# Fitting a nanobody to a Flavobacteriaceae glutaredoxin family protein

The surface this nanobody covers, on a glutaredoxin family protein from Flavobacteriaceae, consists of a helical stretch, neighbouring strands and loops. It mixes aromatic and aliphatic side chains with charged and polar ones.

Target sequence: MEAIKLFGKATCHKSRFYKQWMSDNHIPYDFYELENDVMNQEFLTLFYANGEQHFPTIVIGNKTLRNPSVTKVSKQLIKASVEQLEEGYSEVSYKGQKYAVTKAIFNHGKSVKVYAENLKDGDFISFNLYHTKAGLQLKPCEMPEHKVIDFLKQYEHLQYGKSFSDSQMGKMYNHFGNMTITETV

Starting nanobody: QVQLQESGGGLVQAGGSLRLSCAASGRTSNILIMGWYRQAPGKERELVATIFRDGDANYADSVRGRFTIARDNAKNTVYLQMNSLNPEDTAVYYCNAGLVFTGTGSLAAYWGQGTQVTVSS

A model of the two together, with the target as the first chain:
């Protein structure tokens, strides 16, 4: 998966906020300064139509978020972390331990079930992810939401060094911080 | 490199419609955003509409509500449906694509050759 792209004006308060927020949460990103770089001026015009400010613009995978809230960015990062898990059986590292992960997709992609278990000590993570009219809904199964979010933030694929997107996505999602998933934006 | 080929321009009476197409070929996997610009005689080139990979679109105020941009990612093609045309829409319409090269962090923009749209009163 491609790195997060942050497009904006270096002097814009919200662009500076996101640069600091991503750094504080150890979220890797590339910043594209569009106002003061003459080489980028043609590219900048692709973002503007008359009337509305669209900056900062944040691209996560194929999804474009124009002037998003922190909540929207966090929900998209969680969605991308779940999408990066292989459907069916896979194995990941979490907190230095191997976890067996099962991901199942239902309802034409609108429901995802994830179950991850450390076979050595029986620790497990279990949750559903629903795509509803009200937005993305993360539903832990008999555990605190923060436990699920911690797993999604910190897991790494065991094919270490083989997949740029897997390792970097894990690092990016491991640090989306003190935020919780909410239904409100 | 990316090559852009426009089609669908022509002569139309005021109030009529046209549909422009722009097909991208070459190294299309790096295309993030596509769009349309236009340039009337004696005027600067102006943005008409843009669209991202996920279908998020933007329009210039002068065309909002009359023009619709759409994108077919499987065909690497962008479309501009132009309705309720008036003589002020007369211009050469240029397709544009914005590319992001993650390996180098470079940005590039590519332009088509343009297609003439003429709206008679």
């Amino acid at each position: 998966m491609e790195a997060i792209k942050l497009f904006g004006k270096a002097t814009c308060h919200k662009s500076r906020f996101y640069k600091q927020w991503m750094s504080d949460n150890h979220i890797p990103y590339d910043f594209y300064e569009l106002e003061n770089d003459v080489m980028n001026q043609e590219f900048l015009t692709l973002f503007y139509a008359n009337g509305e400010q669209h900056f900062p613009t944040i691209v996560i995978g194929n999804k474009t978020l124009r002037n998003p809230s922190v909540t929207k960015v966090s929900k998209q990062l969680i969605k991308a972390s779940v999408e990066q898990l292989e459907e069916g059986y896979s194995e990941v590292s979490y907190k230095g331990q191997k976890y067996a992960v099962t991901k199942a997709i239902f309802n034409h992609g609108k429901s995802v079930k994830v179950y991850a278990e450390n076979l050595k000590d029986g620790d497990f993570i279990s949750f559903n992810l629903y795509h509803t009219k009200a937005g993305l809904q993360l539903k832990p199964c008999e555990m605190p939401e923060h436990k699920v979010i911690d797993f999604l933030k910190q897991y790494e694929h065991l094919q270490y060094g083989k997949s740029f997107s897997d390792s970097q996505m894990g690092k990016m999602y491991n640090h989306f911080g003190n935020m919780t998933i909410t239904e409100t934006v | 490199q990316v090559q852009l080929q426009e089609s669908g321009g022509g002569l139309v009476q005021a109030g009529g419609s046209l549909r422009l197409s722009c097909a991208a070929s070459g190294r299309t996997s790096n295309i993030l955003i596509m769009g349309w610009y236009r340039q009337a005689p004696g005027k600067e080139r102006e943005l008409v509409a843009t669209i991202f990979r996920d279908g998020d679109a933007n329009y210039a105020d002068s065309v909002r509500g009359r023009f619709t941009i759409a994108r077919d990612n499987a065909k690497n093609t962008v479309y501009l449906q132009m309705n309720s045309l008036n003589p002020e829409d007369t211009a050469v319409y240029y397709c544009n694509a914005g590319l992001v090269f993650t390996g180098t962090g470079s940005l590039a923009a590519y332009w088509g050759q343009g297609t003439q749209v003429t709206v008679s009163s």

Numbering runs sequentially along each chain and follows no antibody scheme. The target's helical stretch presents Glu42, Phe43, Leu46 and Phe47, while its strands supply Lys5, Phe7, Asp30, Tyr32, Lys63 and Thr64. The binder meets them with its three CDR loops and part of its framework.

Every structure and outcome here is a computed prediction, with no laboratory measurement behind it. Each candidate is made from, and compared with, the best design so far, called the parent.

## Val100→Ala

Consider Val100→Ala, which is predicted to improve binding. In CDR3, valine rests against target Lys5, Phe7, Tyr32 and Phe43, and alanine keeps all but Phe43. The backbones of binder Phe101 and Gly103 gain hydrogen bonds to target Tyr32 and Asp30, respectively, suggesting that a smaller side chain lets the loop settle against the strand. This candidate becomes the parent.

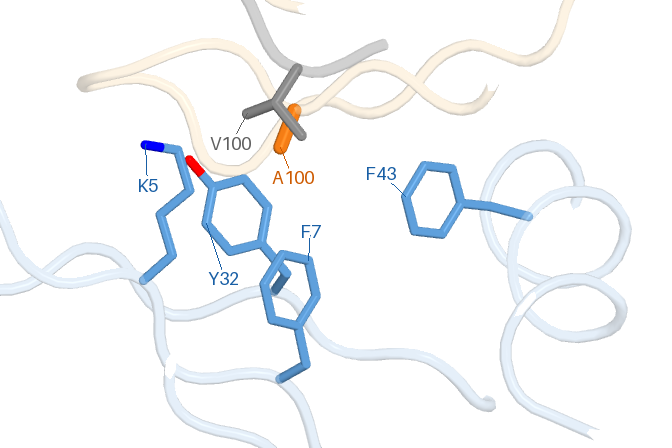
Val100→Ala, with the old side chain gray, the new one orange, and target Lys5, Phe7, Tyr32 and Phe43 blue. In every panel, a dashed line is a polar contact in that particular model; the discussion ignores those that don't recur across predictions.

## Ser106→Thr + Leu107→Phe

After Ser106→Thr + Leu107→Phe, the binder is predicted to hold the target more loosely than the parent does. In CDR3, position 106 still only grazes target Tyr32. Phenylalanine keeps leucine's contacts with target Tyr32, Asn40 and Phe43 and adds Leu34, so the contacts do not explain the decline. The parent stays.

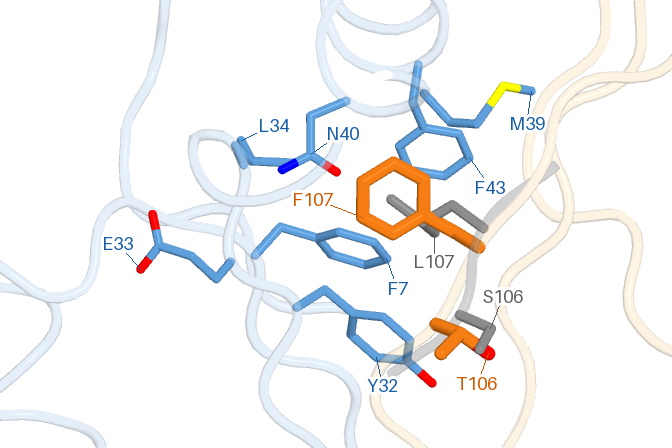
Ser106→Thr + Leu107→Phe beside target Tyr32, Leu34, Asn40 and Phe43.

## Leu32→Arg + Phe52→Tyr + Gly98→Leu + Leu99→Phe

This set of replacements is expected to lower affinity sharply. In the parent, CDR1 Leu32 lies against target Phe7, Phe43 and Val59, CDR2 Phe52 meets target Phe47 and Thr64, and CDR3 positions 98 and 99 skim the helix. The candidate cannot be placed reliably. Putting arginine's charge among hydrophobic groups is a plausible cause, though any of the four could contribute. None is kept.

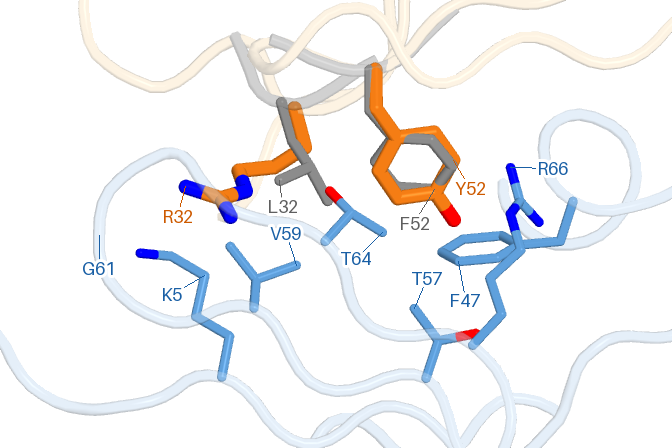
Leu32→Arg and Phe52→Tyr laid onto the parent's pose, near target Lys5, Phe47, Val59 and Thr64.

## Thr50→Val

The predicted binding outlook for Thr50→Val is strongly negative. This CDR2 threonine touches target Leu46 and hydrogen-bonds to its backbone. Valine, similar in shape but lacking the hydroxyl, keeps the packing and loses the bond. The hydroxyl therefore seems valuable here, and a new hydrogen bond from binder Asn58 to target Arg66 does not compensate. Threonine stays.

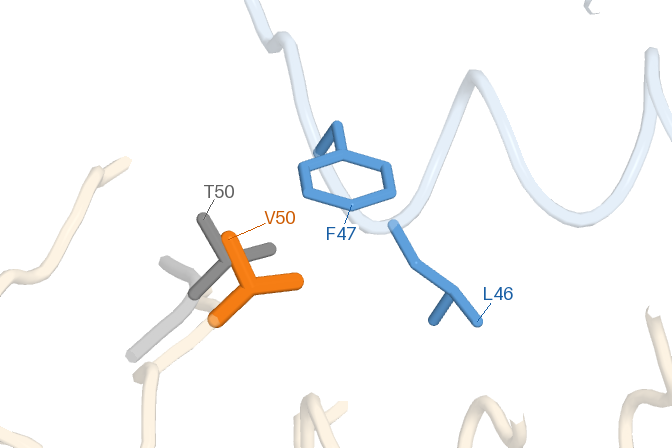
Thr50→Val next to target Leu46 and Phe47.

## Ile33→Leu

The computed effect of Ile33→Leu on binding, judged against the parent, is about neutral. Both isomers give CDR1 a hydrophobic contact with target Phe43 and Leu46. Leucine also reaches target Phe47, without evident benefit, so the parent keeps isoleucine.

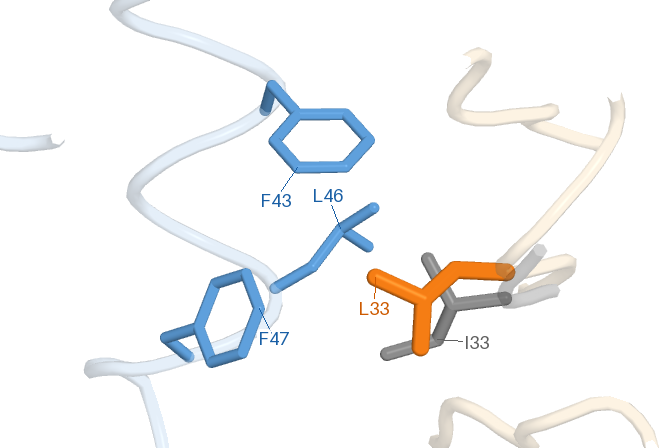
Ile33→Leu with target Phe43, Leu46 and Phe47.

## Asn30→Asp + Phe52→Pro + Arg53→Gly + Ala109→Val

Consider these four replacements, which together improve predicted binding. In CDR2, glycine removes a positive charge close to target Lys5, while the new CDR1 aspartate just reaches that lysine. In CDR3, valine nestles against target Glu42 and Phe43, where alanine only brushed Glu42.

The binder gives up Phe52's contact with target Phe47, Arg53's hydrogen bond to target Asn62, and Asp56's salt bridge to target Arg66. Less repulsion and fuller packing on the helix may outweigh these losses, but no single replacement can take the credit. All four carry forward.

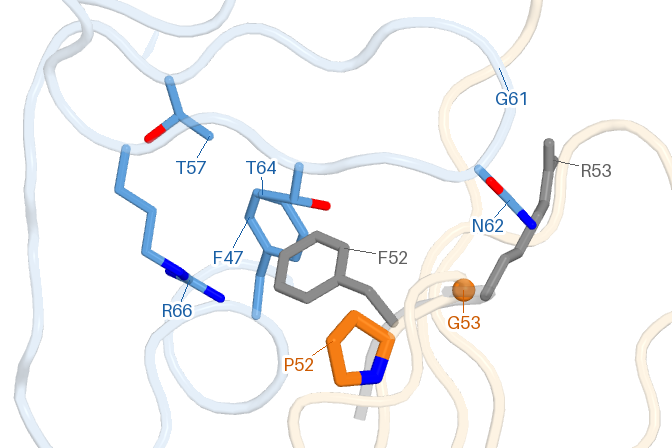
Phe52→Pro and Arg53→Gly near target Phe47, Asn62, Thr64 and Arg66.

## Leu32→Val + Leu107→Ile

With Leu32→Val + Leu107→Ile, the modelled binder grips the target more tightly than the parent does. Valine retains target Lys5, Phe7 and Phe47 as neighbours and adds Phe43, while isoleucine keeps the same partners as before. Binder Asp30 now forms a salt bridge with target Lys5, perhaps because the shorter valine lets CDR1 approach. Both replacements enter the parent.

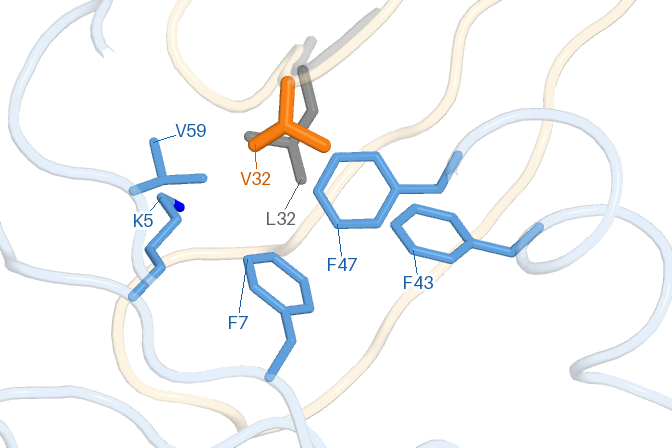
Leu32→Val among target Lys5, Phe7, Phe43, Phe47 and Val59.

## Thr50→Phe + Tyr59→Gln + Ala100→Glu + Gly103→Val

These replacements are expected to reduce affinity greatly. In this parent, Thr50 leans on target Leu46 without its earlier hydrogen bond, Tyr59 grazes target Asn50, and Ala100 and Gly103 bond through their backbones to target Lys5 and Asp30. No dependable pose emerges for the candidate. Crowding at the helix, or a carboxylate forced against target Phe7 and Tyr32, could be responsible. The parent is unchanged.

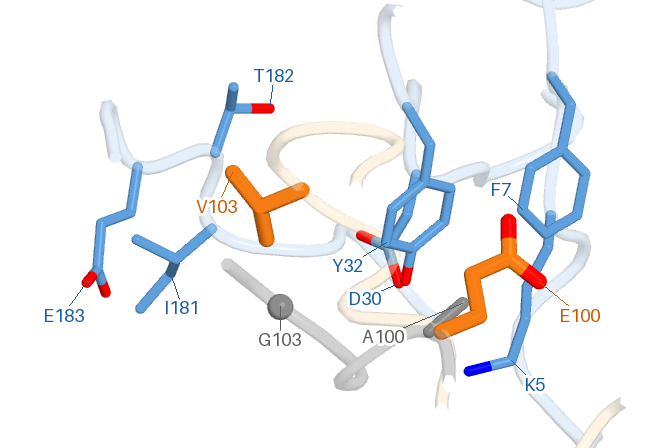
Ala100→Glu and Gly103→Val laid onto the parent's pose, with target Lys5, Phe7, Asp30 and Tyr32.

## Ala97→Leu + Ala100→Phe + Thr104→Tyr + Val109→Ile

For this CDR3 combination, the computed binding outlook is very poor. Contacts at positions 97 and 104 remain marginal or absent, while Phe100 adds target Phe43 and Ile109 adds target Leu46. The binder shifts, however: its Asp30 loses the salt bridge, and its Val32 leaves target Lys5 and Phe7. New contacts elsewhere, including binder Thr50's restored hydrogen bond, do not make up the difference. Added bulk may be displacing CDR1, and the candidate is dropped.

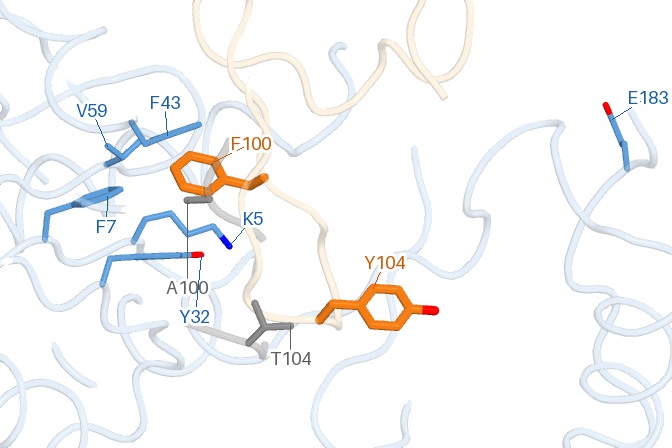
Ala100→Phe and Thr104→Tyr with target Lys5, Phe7, Tyr32, Phe43 and Glu183.

## Asp30→Asn + Val32→Leu

The predicted effect of Asp30→Asn + Val32→Leu, which restores the starting CDR1, is a reduction in binding. Neutral asparagine cannot form the salt bridge to target Lys5, and leucine lacks valine's contact with target Phe47. Binder Ala100 and Thr102 also lose their hydrogen bonds to that lysine, suggesting that the aspartate and valine together help organize both loops around it. The parent keeps that pair.

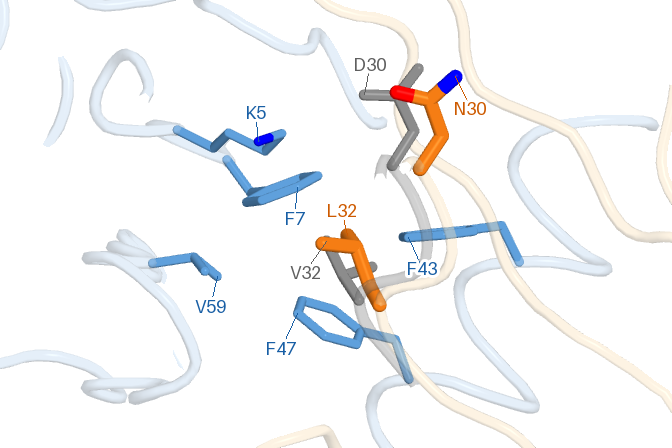
Asp30→Asn + Val32→Leu beside target Lys5, Phe7, Phe43 and Phe47.

## Ala100→Phe + Gly103→Lys

Consider Ala100→Phe + Gly103→Lys, which is predicted to worsen binding severely. The backbone hydrogen bonds from these positions to target Lys5 and Asp30 disappear. Phenylalanine reaches target Phe43, but the pose moves and CDR1 loses its salt bridge and its packing against target Lys5 and Phe7. Both candidates carrying Phe100 show this CDR1 disruption, which points to the large ring, although neither tests it alone. The parent stays.

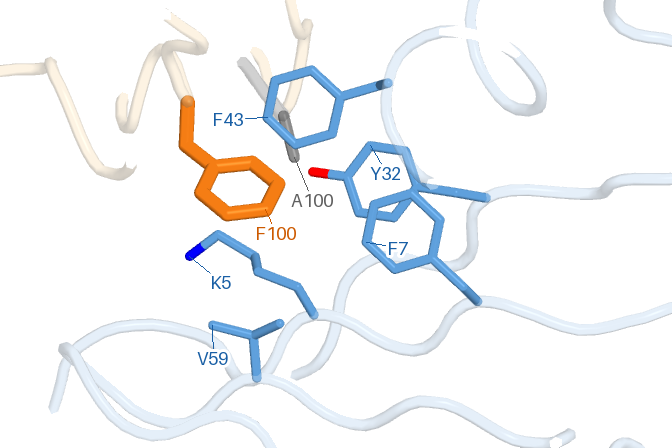
Ala100→Phe among target Lys5, Phe7, Tyr32 and Phe43.

## Asp54→Asn + Phe101→Tyr + Gly103→Arg + Ser106→Phe

After these replacements, the binder's predicted hold is far looser than the parent's. In CDR2, Asp54 lies along target Lys63, pairs with its charge and hydrogen-bonds to the backbone of target Thr64. Asparagine loses all of this, retaining only a backbone bond to target Asn62. The three CDR3 positions keep their contacts, but the pose shifts and the salt bridge to target Lys5 breaks. The missing negative charge is a reasonable, unproven suspect. Nothing carries forward.

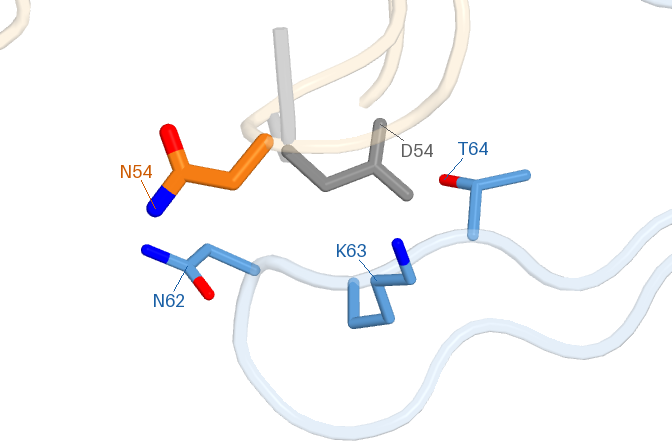
Asp54→Asn next to target Asn62, Lys63 and Thr64.

## Thr104→Leu

Thr104→Leu in the binder is expected to leave affinity about where it is. Neither side chain makes a lasting target contact at this CDR3 position, which probably explains why exchanging a polar group for a hydrophobic one matters little. Threonine remains.

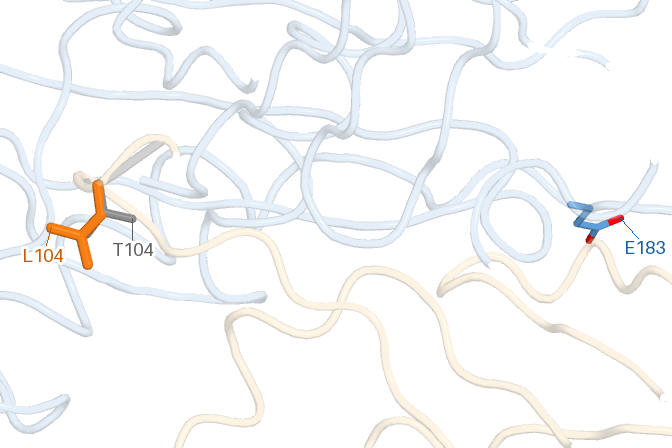
Thr104→Leu with target Glu183.

## Gly105→Pro + Ser106→Ala

The modelled binding outlook for Gly105→Pro + Ser106→Ala is roughly neutral. Before and after, position 105 skims target Phe31 and Tyr32, and position 106 skims the same tyrosine. This part of CDR3 appears to tolerate a stiffer backbone and the loss of a hydroxyl. Neither replacement is adopted.

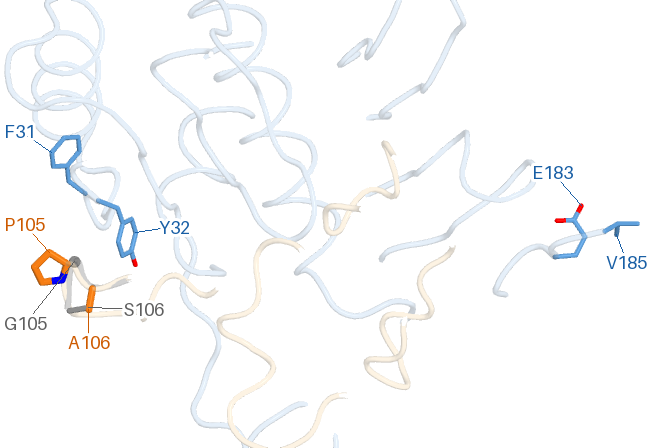
Gly105→Pro + Ser106→Ala near target Phe31 and Tyr32.

## Gly53→Leu

Judged against the parent, Gly53→Leu has little computed effect on binding. Leucine rests against target Asn62, which glycine hardly reaches, but a hydrocarbon side chain may gain little from a polar amide. Glycine stays in CDR2.

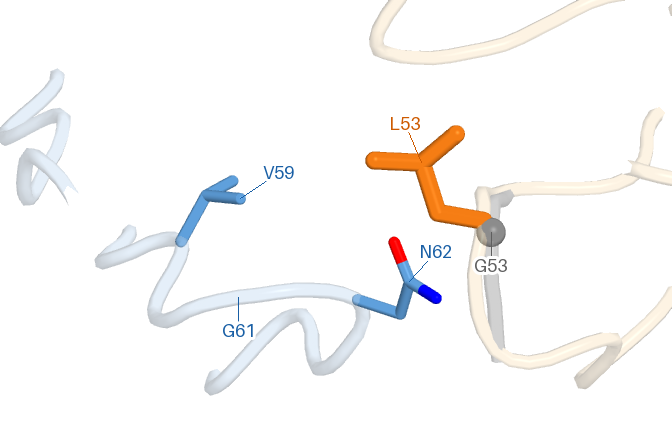
Gly53→Leu beside target Val59, Gly61 and Asn62.

## Tyr59→Thr + Ser106→Tyr

Consider Tyr59→Thr + Ser106→Tyr, which leaves predicted binding much the same. Position 59 gives up a faint contact with target Asn50, and the new tyrosine only brushes target Tyr32, as serine does. Both positions seem peripheral, and binder Val32 loses its packing against target Lys5 at no clear cost. The parent is retained.

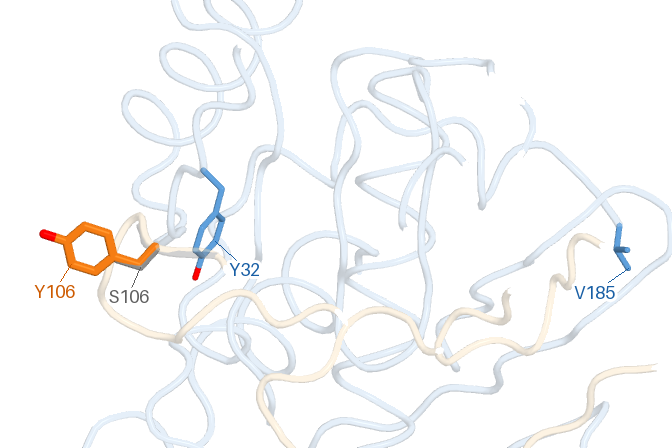
Ser106→Tyr with target Tyr32 and Val185.

## Gly35→Asp + Ala97→Arg

After Gly35→Asp + Ala97→Arg, the binder is predicted to hold on far more weakly than the parent. The small original residues, in CDR1 and CDR3, sit just within reach of target Leu46. The candidate has no trustworthy pose, so the cause is uncertain, but larger charged groups may fit poorly beside that leucine or disturb the nanobody's own fold. Both are discarded.

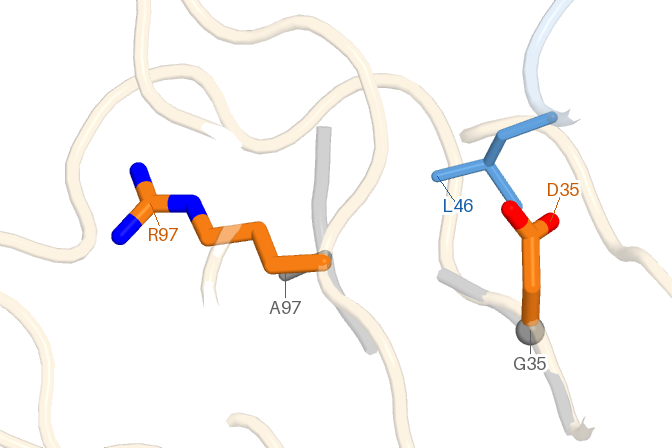
Gly35→Asp + Ala97→Arg laid onto the parent's pose, near target Leu46.

## The resulting design

The best design overall carries Asn30→Asp + Leu32→Val + Phe52→Pro + Arg53→Gly + Val100→Ala + Leu107→Ile + Ala109→Val. It is predicted to bind far better than the starting nanobody, with moderate confidence in the modelled interface.

Final nanobody: QVQLQESGGGLVQAGGSLRLSCAASGRTSDIVIMGWYRQAPGKERELVATIPGDGDANYADSVRGRFTIARDNAKNTVYLQMNSLNPEDTAVYYCNAGLAFTGTGSIAVYWGQGTQVTVSS

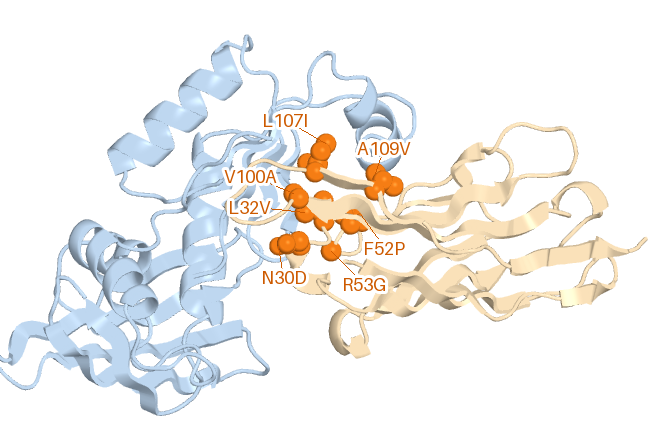
The whole final complex, with the target pale blue, the binder pale orange and side chains that differ from the start as orange spheres.

## What this target wants from a binder

The predictions favor compact hydrophobic side chains over the target's Phe7, Tyr32, Phe43, Leu46 and Phe47. Binder Val32, Ile33, Ile107 and Val109 cover much of this patch. A small residue at binder position 100 appears to let the CDR3 backbone hydrogen-bond to the target's strands, and alanine there is the only gain shown by a lone replacement. Beside target Leu46, threonine is strongly favored over valine at binder position 50, although its hydrogen bond is absent from the final model.

Around the patch, the predictions favor negative charges facing the lysines: binder Asp30 for target Lys5, and binder Asp54 for target Lys63. Both preferences are inferred from combined replacements. Binder positions 53, 59 and 104 to 106 accept some variation without predicted gain.

The predictions argue against combinations that put bulk or charge at binder positions 32, 35, 97, 100 and 103. Extra contacts alone do not assure better predicted binding, especially when they come with a shift that pulls CDR1 away from target Lys5 and Phe7.